Biochemist: How does an antibody grip a helical surface where greasy side chains lie among both acids and bases? It has to cover the hydrocarbon without stranding charges away from water. Our target is the omega subunit of DNA-directed RNA polymerase from Campylobacterales.

Its sequence is: MDTLRTEEIAAKALKRVHNDRYLLASLIFERVKELGEGAKPLVDMDVKTYKLPDIAMREIAEGKVELTSIEDRE

The starting Fv is: VH: QVQLVQSGAEVVKPGASVKVSCKASGYTFNFHILHWVRQAPGQGLEWIGSIIVDFGIPNYAQKFQGRATLTVDTSISTAYMELSRLRSDDTAVYYCTRFSNEYSFYFDVWGKGTTVTVSS VL: DIVMTQTPLSLSVTPGQPASISCKSSQSLQNSYGINYLSWYLQKPGQSPQSLIYKVSDRASGVPDRFSGSGSGTDFTLKISRVEAEDVGVYYCGQSYRLPLTFGSGTKVEIK

Computed backbone of the complex, before any changes:
């Protein structure tokens, strides 16, 4: 069972955004809004069990959110 | 009885730093994004930054980059805002406030504010 | 940054009469699902701000139905159908669509 710790997930997400904390915070902010409005998690995490920022952070760490959010704004 | 209880008023000199605390009670601290907003005398509301409590990840308005530091201690449900290199125009009431639960994104609970006076 | 422009800067209202406050954003606050992240807050004299309206038109808990919000995109309005003495204070719009979070400059409402 390979459950990453909170710090490890955050570090991986930061690496995905090239250590741009502003971009990371913006991506989490946008994704948490979508999840709260009923969007399906892009990772194997249930909204009933996990906090939305945790789901969003994991999605970013796994590279699943960055392209969708950026492309939608363009 | 959801509450955000802030530390007391501060009088500080220019060039110093101040650290304001915000203790949360009555809700699950990690479930909400916490924010800091200030209000100079007679002025409007100005967002300083936010912190994703569970990860300790802060974000700041550009104006406060390099001067503000937001941290949390989840073991005591407390957030902190430190502002360094204070100037007279940093005199303000500093509020901690939280976003409502995950999908409403408005400030539903506010602290009472901490008055910081920068005086020589 | 999204600039929030409120008008008027102040209102003096006869008790029982309606009041209307405009808030315009420099960019659309609407997401791809049609949700607008615009909120209204009231700061009564000597108090912290309190929430009135979120998502344009949803009333926060305990807020009377004389407060209503409308608008979309970049143009939003708060209406008070009958102003009461307890409604005195400064009203702020705020956007939570994008970081940094920003507020309007405020509208002071007084009873005359």
């Amino acid at each position: 069972m390979d459950t990453l710790r909170t710090e490890e997930i955050a570090a991986k997400a930061l690496k995905r955004v090239h250590n741009d904390r502003y971009l990371l915070a913006s991506l989490i902010f946008e994704r948490v809004k979508e999840l709260g409005e009923g969007a399906k998690p892009l990772v194997d995490m249930d909204v009933k069990t996990y906090k939305l920022p945790d789901i969003a952070m994991r999605e970013i760490a796994e590279g699943k959110v960055e392209l969708t959010s950026i492309e939608d704004r363009e | 009885q959801v509450q955000l209880v802030q530390s007391g008023a501060e009088v500080v000199k220019p060039g110093a730093s101040v650290k304001v605390s915000c203790k949360a009670s009555g809700y699950t601290f990690n479930f909400h994004i916490l924010h800091w907003v200030r209000q100079a005398p007679g002025q409007g509301l100005e967002w300083i930054g936010s912190i994703i409590v569970d990860f300790g990840i802060p974000n700041y308005a550009q104006k406060f980059q390099g001067r503000a530091t937001l941290t949390v201690d989840t073991s005591i449900s407390t957030a902190y805002m430190e502002l360094s290199r204070l100037r007279s125009d940093d005199t303000a009431v500093y509020y901690c406030t939280r976003f409502s639960n995950e999908y409403s994104f408005y400030f539903d609970v506010w602290g009472k504010g901490t008055t910081v006076t920068v005086s020589s | 940054d999204i600039v929030m422009t409120q008008t008027p800067l102040s209102l003096s209202v006869t008790p029982g009469q309606p009041a209307s406050i405009s808030c315009k954003s420099s960019q659309s606050l609407q997401n791809s699902y049609g949700i607008n992240y615009l909120s209204w807050y009231l700061q009564k004299p000597g108090q912290s701000p309190q929430s009135l309206i979120y998502k344009v038109s949803d009333r926060a808990s305990g807020v009377p139905d004389r407060f209503s919000g409308s608008g979309s995109g970049t143009d939003f309005t708060l209406k008070i159908s009958r102003v009461e003495a307890e409604d005195v204070g400064v009203y702020y719009c705020g956007q939570s669509y994008r970081l940094p979070l920003t507020f309007g400059s405020g509208t002071k409402v007084e009873i005359k």

Structural biologist: All structures and effects here come from a prediction model, not measurement, and real binding may differ. Numbering is sequential along each chain. Antibody residues carry VH or VL, and the rest belong to the target. Each design builds on the best so far, the reference, and is compared with it.

Biochemist: Is the design with VH I57L and VL L99F a stronger binder than the starting one?

Structural biologist: Yes, it is predicted to be stronger, and becomes the reference. In CDR-H2, VH I57 touches L24, while leucine also reaches R21 and A25. In CDR-L3, VL F99 keeps the leucine's contact with F29 and adds S26. Both plausibly cover more helical surface, but neither can be credited alone.

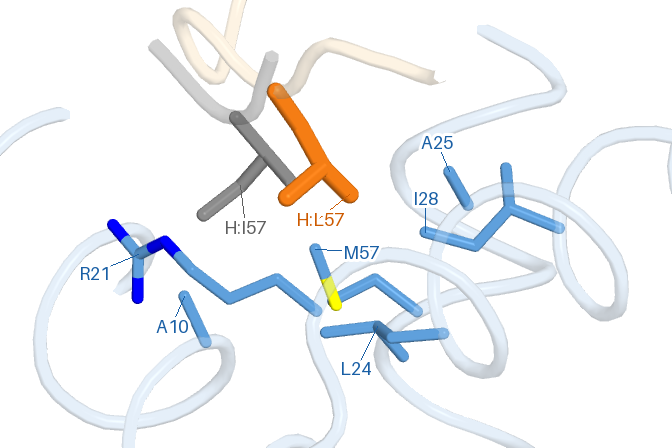
VH I57L near R21, L24 and A25, with the old side chain gray, the new one orange and target residues blue. These views use one predicted model apiece and draw its polar contacts as dashes; the text counts only contacts that most of the models share.

Biochemist: How would you classify binding with VH F55V, VH E102I and VL F99L: increased, decreased or unchanged?

Structural biologist: Decreased in the model, so the reference stays. VH F55 in CDR-H2 lies against T6, P53, D54 and M57, and valine keeps only P53 and M57. In CDR-H3, VH I102 still touches L52 but lacks the glutamate's hydrogen bond to that backbone and its contacts with V32 and P53. VL L99 retains S26 and F29.

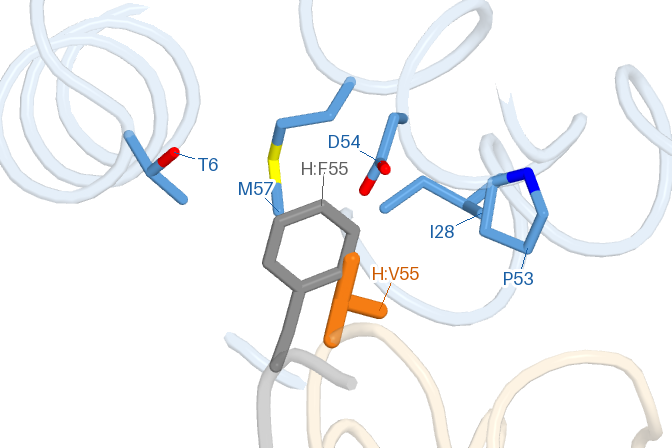
VH F55V with target T6, I28, P53, D54 and M57.

Biochemist: Would VH F55S alone be a gain or a loss?

Structural biologist: A predicted loss, and it is dropped. Serine only grazes M57, and the hydrogen bond from VH E102 to L52 also disappears. A small polar group presumably cannot replace a ring spread over proline and methionine.

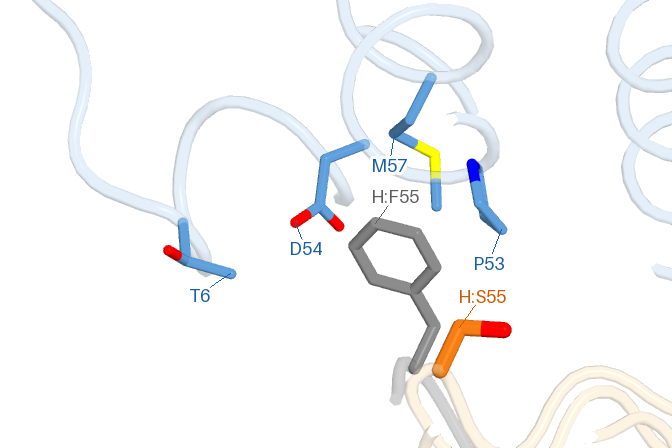
VH F55S with target T6, P53, D54 and M57.

Biochemist: Would VL Y97F disrupt binding?

Structural biologist: No, modelled binding looks undisturbed, and the reference stands. This CDR-L3 residue makes a backbone hydrogen bond to K33 with either ring, so the hydroxyl seems dispensable.

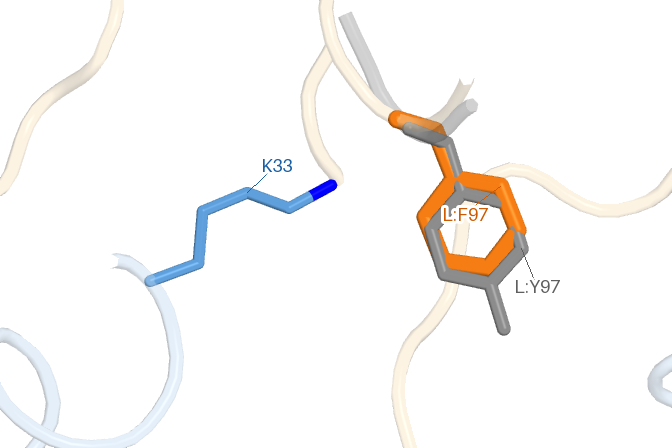
VL Y97F beside target K33.

Biochemist: Does combining VH Y103D and VL L101Y give a stronger binder?

Structural biologist: No, a far weaker one by prediction, so neither is kept. VH Y103 in CDR-H3 rests on G36, and VL L101 in CDR-L3 on F29. The new design cannot be placed reliably. Trading a ring for a charge, or crowding F29, might be responsible, but that is conjecture.

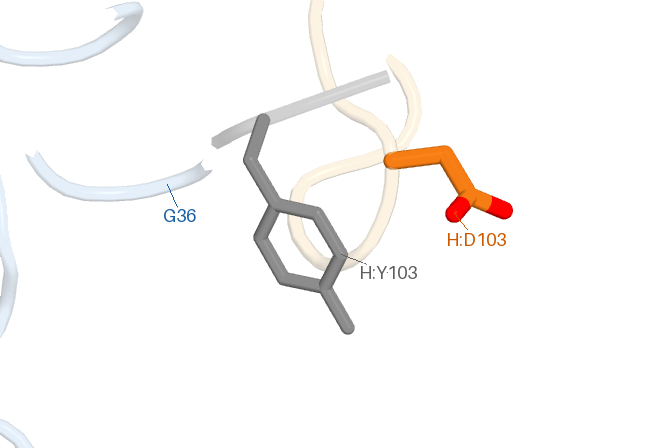
VH Y103D with target G36.

Biochemist: Is binding increased, decreased or unchanged by VH E102Y?

Structural biologist: Greatly increased in the prediction, making this the reference. The local contacts don't explain it: glutamate touches V32, L52 and P53 and bonds to the L52 backbone, whereas tyrosine lies only against P53. Elsewhere, VH F55 gains I28, VH N59 bonds to the Y22 backbone, and VL Y33 meets E37. Perhaps a ring suits this nonpolar patch because it covers surface without the cost of dehydrating a carboxylate.

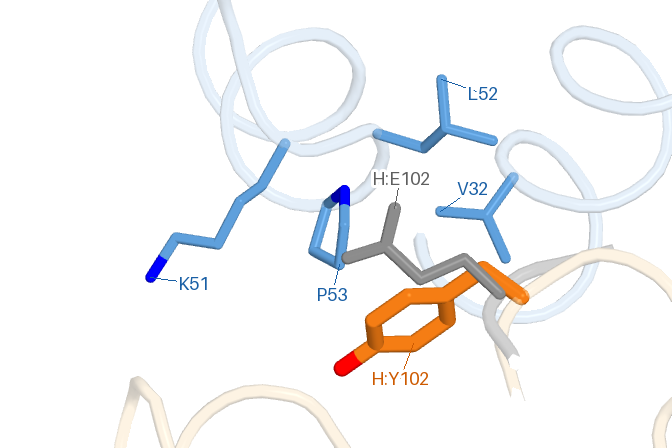
VH E102Y with target V32, K51, L52 and P53.

Biochemist: Would VH F99L with VH Y103N be a gain or a loss?

Structural biologist: A large computed loss, so both CDR-H3 rings stay. VH F99 sits against F29, which leucine hardly reaches. VH Y103 covers G36 and L52, while asparagine merely brushes G36 and E37. CDR-H2 also loses contacts with Y22, A25 and I28, suggesting that the loosening spreads.

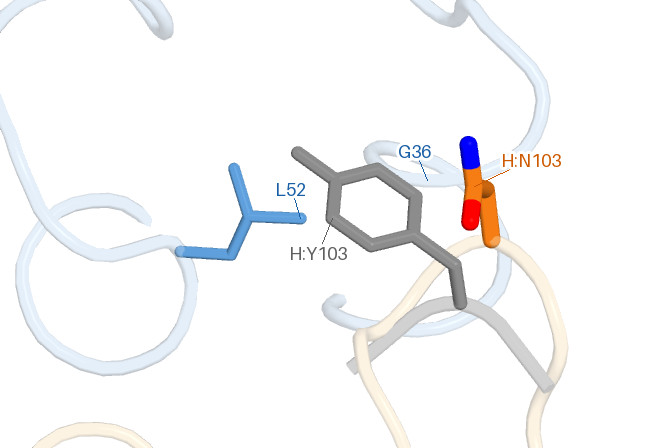
VH Y103N with target G36 and L52.

Biochemist: Would VL S96F and VL R98W disrupt binding?

Structural biologist: Yes, predicted binding suffers, and the pair is set aside. The backbone hydrogen bond from VL position 96 to K33 survives. Tryptophan still touches E30 but cannot form the salt bridge of VL R98, although it removes a positive charge near R73. VL L101 also loses F29, and VH N59 its bond to Y22, so the salt bridge need not be the cause.

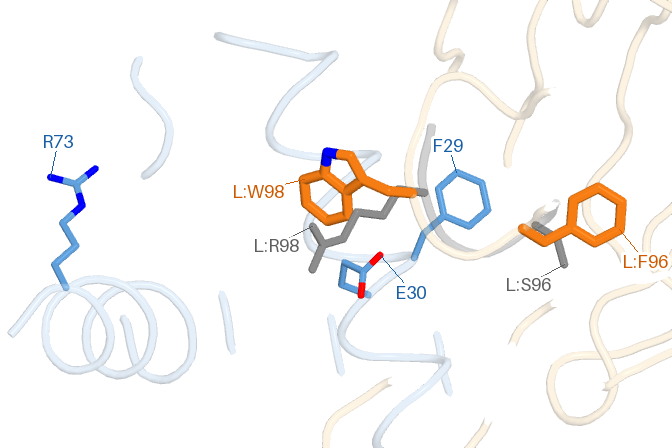
VL R98W and VL S96F with target F29, E30 and R73.

Biochemist: Is the design with VH D54I and VL R98F stronger than the reference?

Structural biologist: No, it is expected to be far weaker and is discarded. VH D54 in CDR-H2 forms a salt bridge with K51. Isoleucine instead meets F29, V32 and P53, with the antibody docked differently, and VL F98 finds no steady partner in place of E30 and R73. Removing both salt bridges may take away something that orients the antibody.

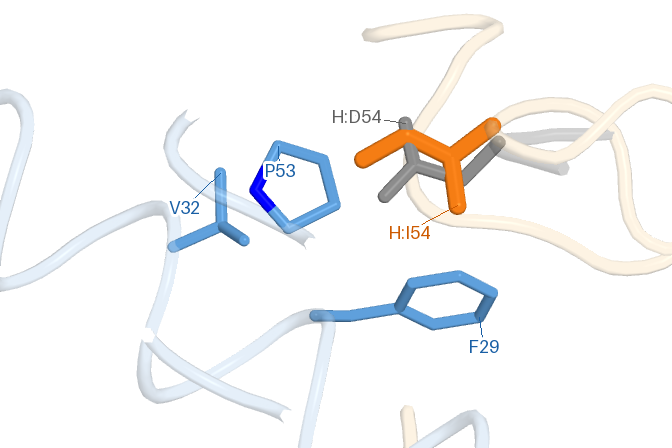
VH D54I with target F29, V32 and P53, the old binder laid onto the new pose.

Biochemist: How would you classify the effect of VH P58L?

Structural biologist: Predicted binding is unchanged, and proline stays. Either residue in this CDR-H2 position only skims R21, Y22 and A25. The neighbouring VH G56 and VH L57 lose their contacts with R21, at no evident cost.

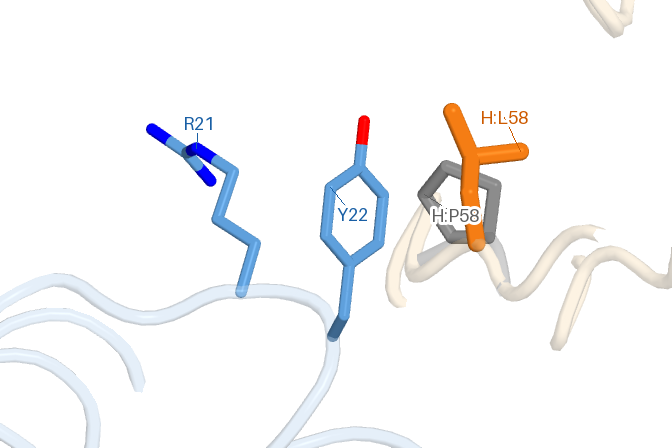
VH P58L beside target R21 and Y22.

Biochemist: Are VH L57N, VH N59D and VL F99P together a gain or a loss?

Structural biologist: A large loss in the model, so none is retained. VH L57 gives up packing against R21, L24 and A25 for a backbone hydrogen bond to R21. VH N59 trades hydrogen bonds with Y22 and S26 for a salt bridge to R21. Proline at VL 99 touches Y22 instead of A25, S26 and F29. The binding orientation changes, and the new polar contacts apparently cannot repay what is lost.

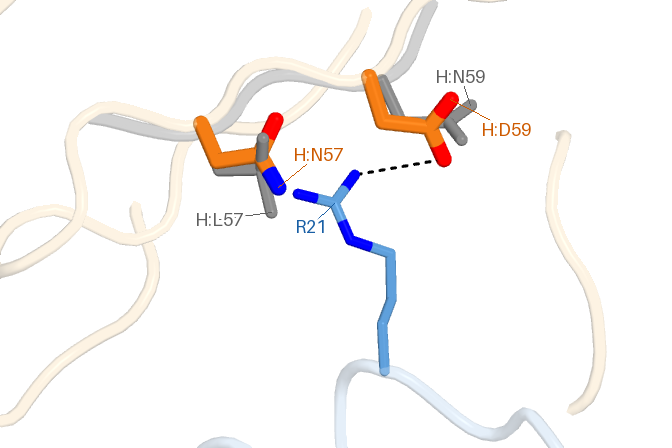
VH L57N and VH N59D with target R21, the old binder laid onto the new pose.

Biochemist: Would VH F31D, VH D54E and VL R98N disrupt binding?

Structural biologist: No, they enhance predicted binding and give us a new reference. In CDR-H1, VH F31 leans on K51, whereas aspartate forms a salt bridge with it. VH E54 keeps its own bridge to K51 and remains near the like-charged target D54. VL N98 only grazes F29, E30 and K33, giving up the E30 salt bridge but also the likely repulsion from R73. Better charge matching is plausible, though the contributions cannot be separated.

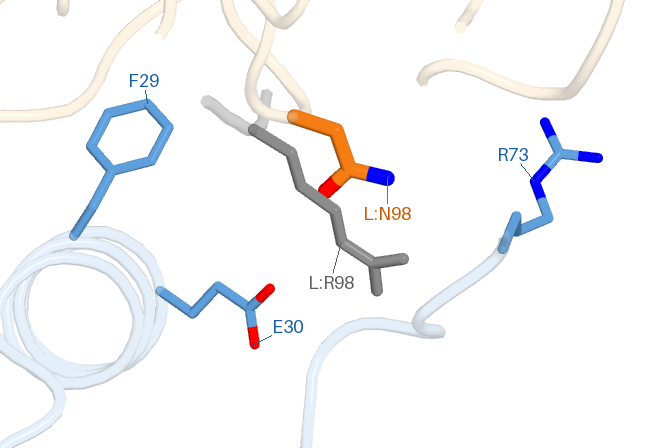
VL R98N with target F29, E30 and R73.

Biochemist: Does VL Y37R make a stronger binder?

Structural biologist: No, it is modelled as weaker, so tyrosine stays. That CDR-L1 ring lies along K33 and hydrogen-bonds to E37. Arginine makes a salt bridge with E37 but leaves K33. Several VH residues gain contact with F29, while contacts with R21, A25 and I28 are lost. Packing combined with a hydrogen bond seems worth more here than a charge pair.

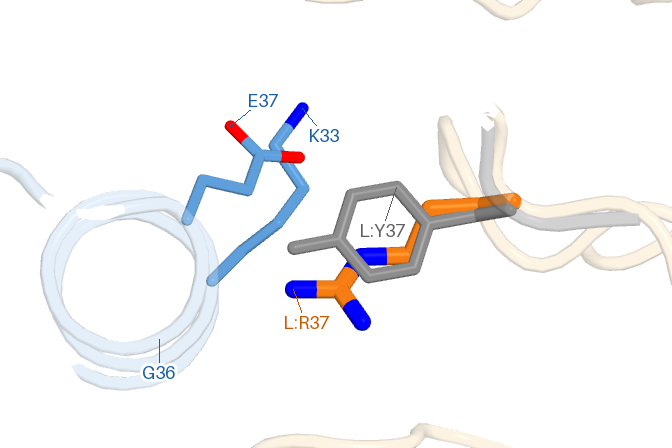
VL Y37R with target K33, G36 and E37, the old binder laid onto the new pose.

Biochemist: Does VH Y102N leave binding increased, decreased or unchanged?

Structural biologist: Decreased, by prediction, and the reference holds. Tyrosine now covers V32 and P53, while asparagine makes no lasting contact. VH Y103 shifts onto those residues and leaves G36. Since asparagine is also neutral, the benefit of tyrosine probably involves its ring as well as any effect of removing charge.

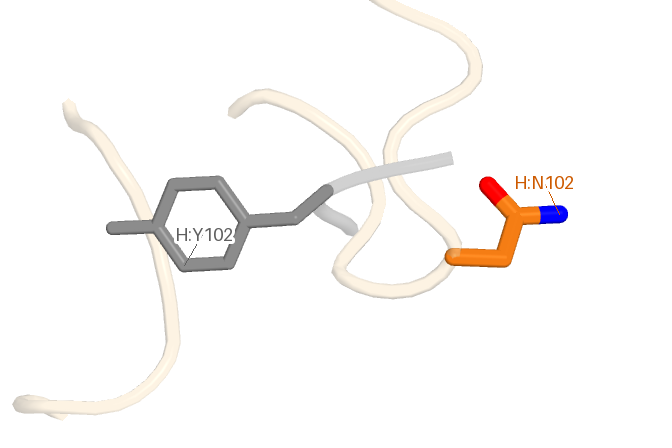
VH Y102N, the old binder laid onto the new pose, with no target residue close enough to draw.

Biochemist: Would VH P58M, VL S96Y and VL Y97G be a gain or a loss?

Structural biologist: Neither, according to the model, and they are not adopted. Methionine touches Y22 as proline does. Both VL positions keep their backbone hydrogen bonds to K33 despite very different side chains, which may explain the tolerance. Gains elsewhere at Y22, F29 and L52 may offset the contacts that VL Y33 and VL Y37 lose with E37.

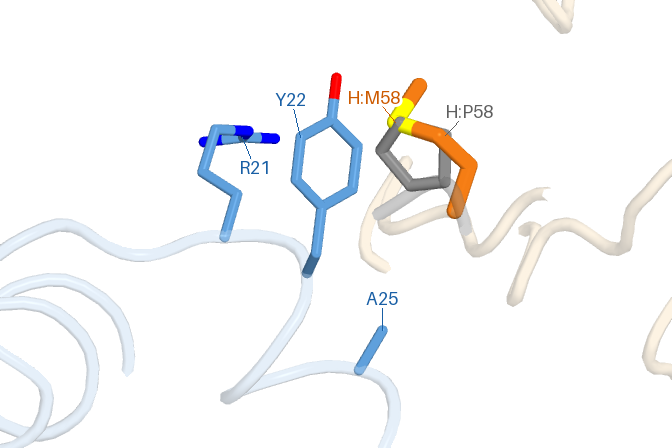
VH P58M with target R21, Y22 and A25.

Biochemist: Would VH I52R, VH F55Y and VH F105R disrupt binding?

Structural biologist: Yes, severely in the prediction, so the reference remains. There, VH I52 contacts A25 and I28, VH F55 covers I28, P53 and M57, and VH F105 meets F29, V32 and K33. No dependable arrangement emerges for the new design. Arginines would likely sit poorly on such nonpolar surfaces, and the tyrosine cannot be judged separately.

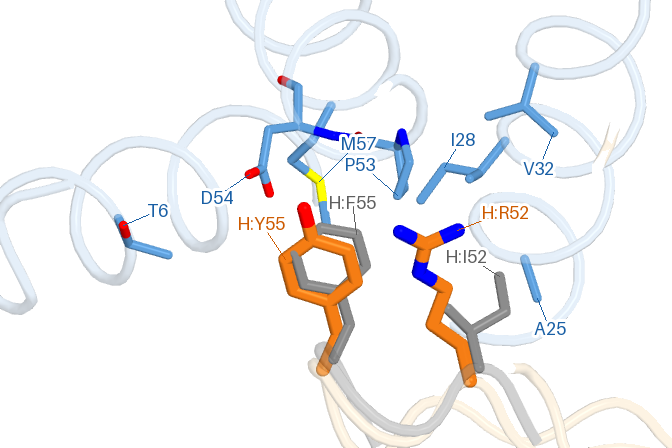
VH F55Y and VH I52R laid onto the earlier design's pose, with target residues including A25, I28, P53 and M57.

Biochemist: Is the design with VH I52L, VH P58F and VL Y37H a stronger binder?

Structural biologist: No, its computed binding is weaker, and it is not kept. VH L52 touches P53 instead of A25 and I28, and VH F58 only brushes the Y22 that proline rests on. Neighbouring CDR-H2 residues lose contacts with R21, Y22 and I28. VL H37 preserves both the K33 packing and the E37 hydrogen bond, so suspicion falls on the fit of CDR-H2.

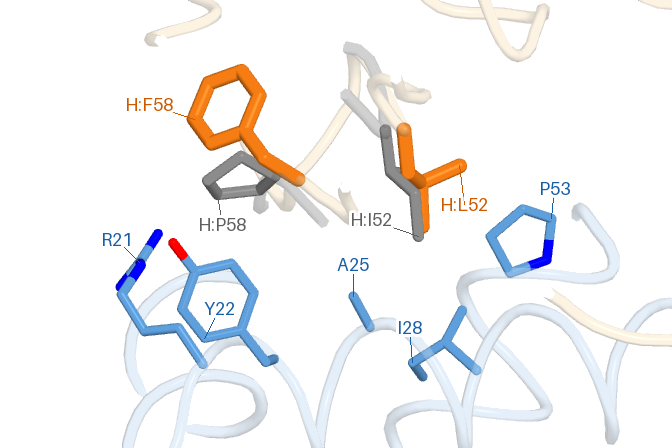
VH I52L and VH P58F with target R21, Y22, A25, I28 and P53.

Biochemist: Which design is best overall?

Structural biologist: The one carrying VH F31D, VH D54E, VH I57L, VH E102Y, VL R98N and VL L99F. It is predicted to bind far better than the start, with a confidently modelled interface.

Its sequence is: VH: QVQLVQSGAEVVKPGASVKVSCKASGYTFNDHILHWVRQAPGQGLEWIGSIIVEFGLPNYAQKFQGRATLTVDTSISTAYMELSRLRSDDTAVYYCTRFSNYYSFYFDVWGKGTTVTVSS VL: DIVMTQTPLSLSVTPGQPASISCKSSQSLQNSYGINYLSWYLQKPGQSPQSLIYKVSDRASGVPDRFSGSGSGTDFTLKISRVEAEDVGVYYCGQSYNFPLTFGSGTKVEIK

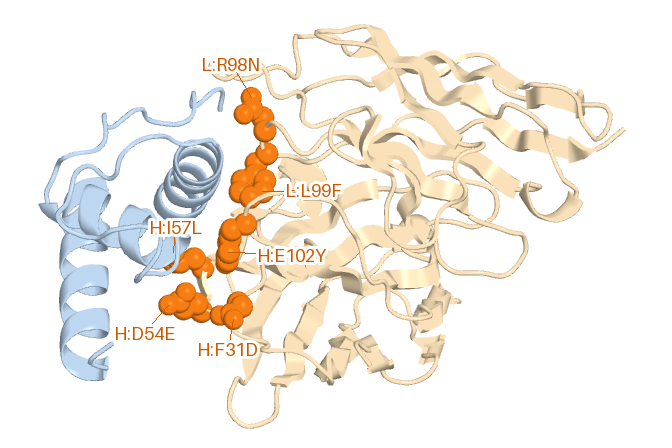
The final complex, with the target pale blue, the binder pale orange and side chains that differ from the start as orange spheres.

Biochemist: So what does this target want from a binder?

Structural biologist: The predictions favor aromatic cover for its nonpolar surface. Single substitutions support VH F55 over I28, P53 and M57, VH Y102 over V32 and P53, and VL Y37 against K33 and E37. Combined substitutions suggest, less directly, keeping VH F99, VH F105, VL F99 and VL L101 around F29, VH Y103 on G36 and L52, and aliphatic VH I52 and VH L57 along L24, A25 and I28.

Around that core, they favor acids at VH 31 and 54 facing K51, a hydrogen-bonding asparagine at VH 59, and a small neutral residue at VL 98. VH 58 and VL 97 appear tolerant. They argue against shrinking the contacting rings, placing charges on the nonpolar patches, or giving up packing for a new salt bridge.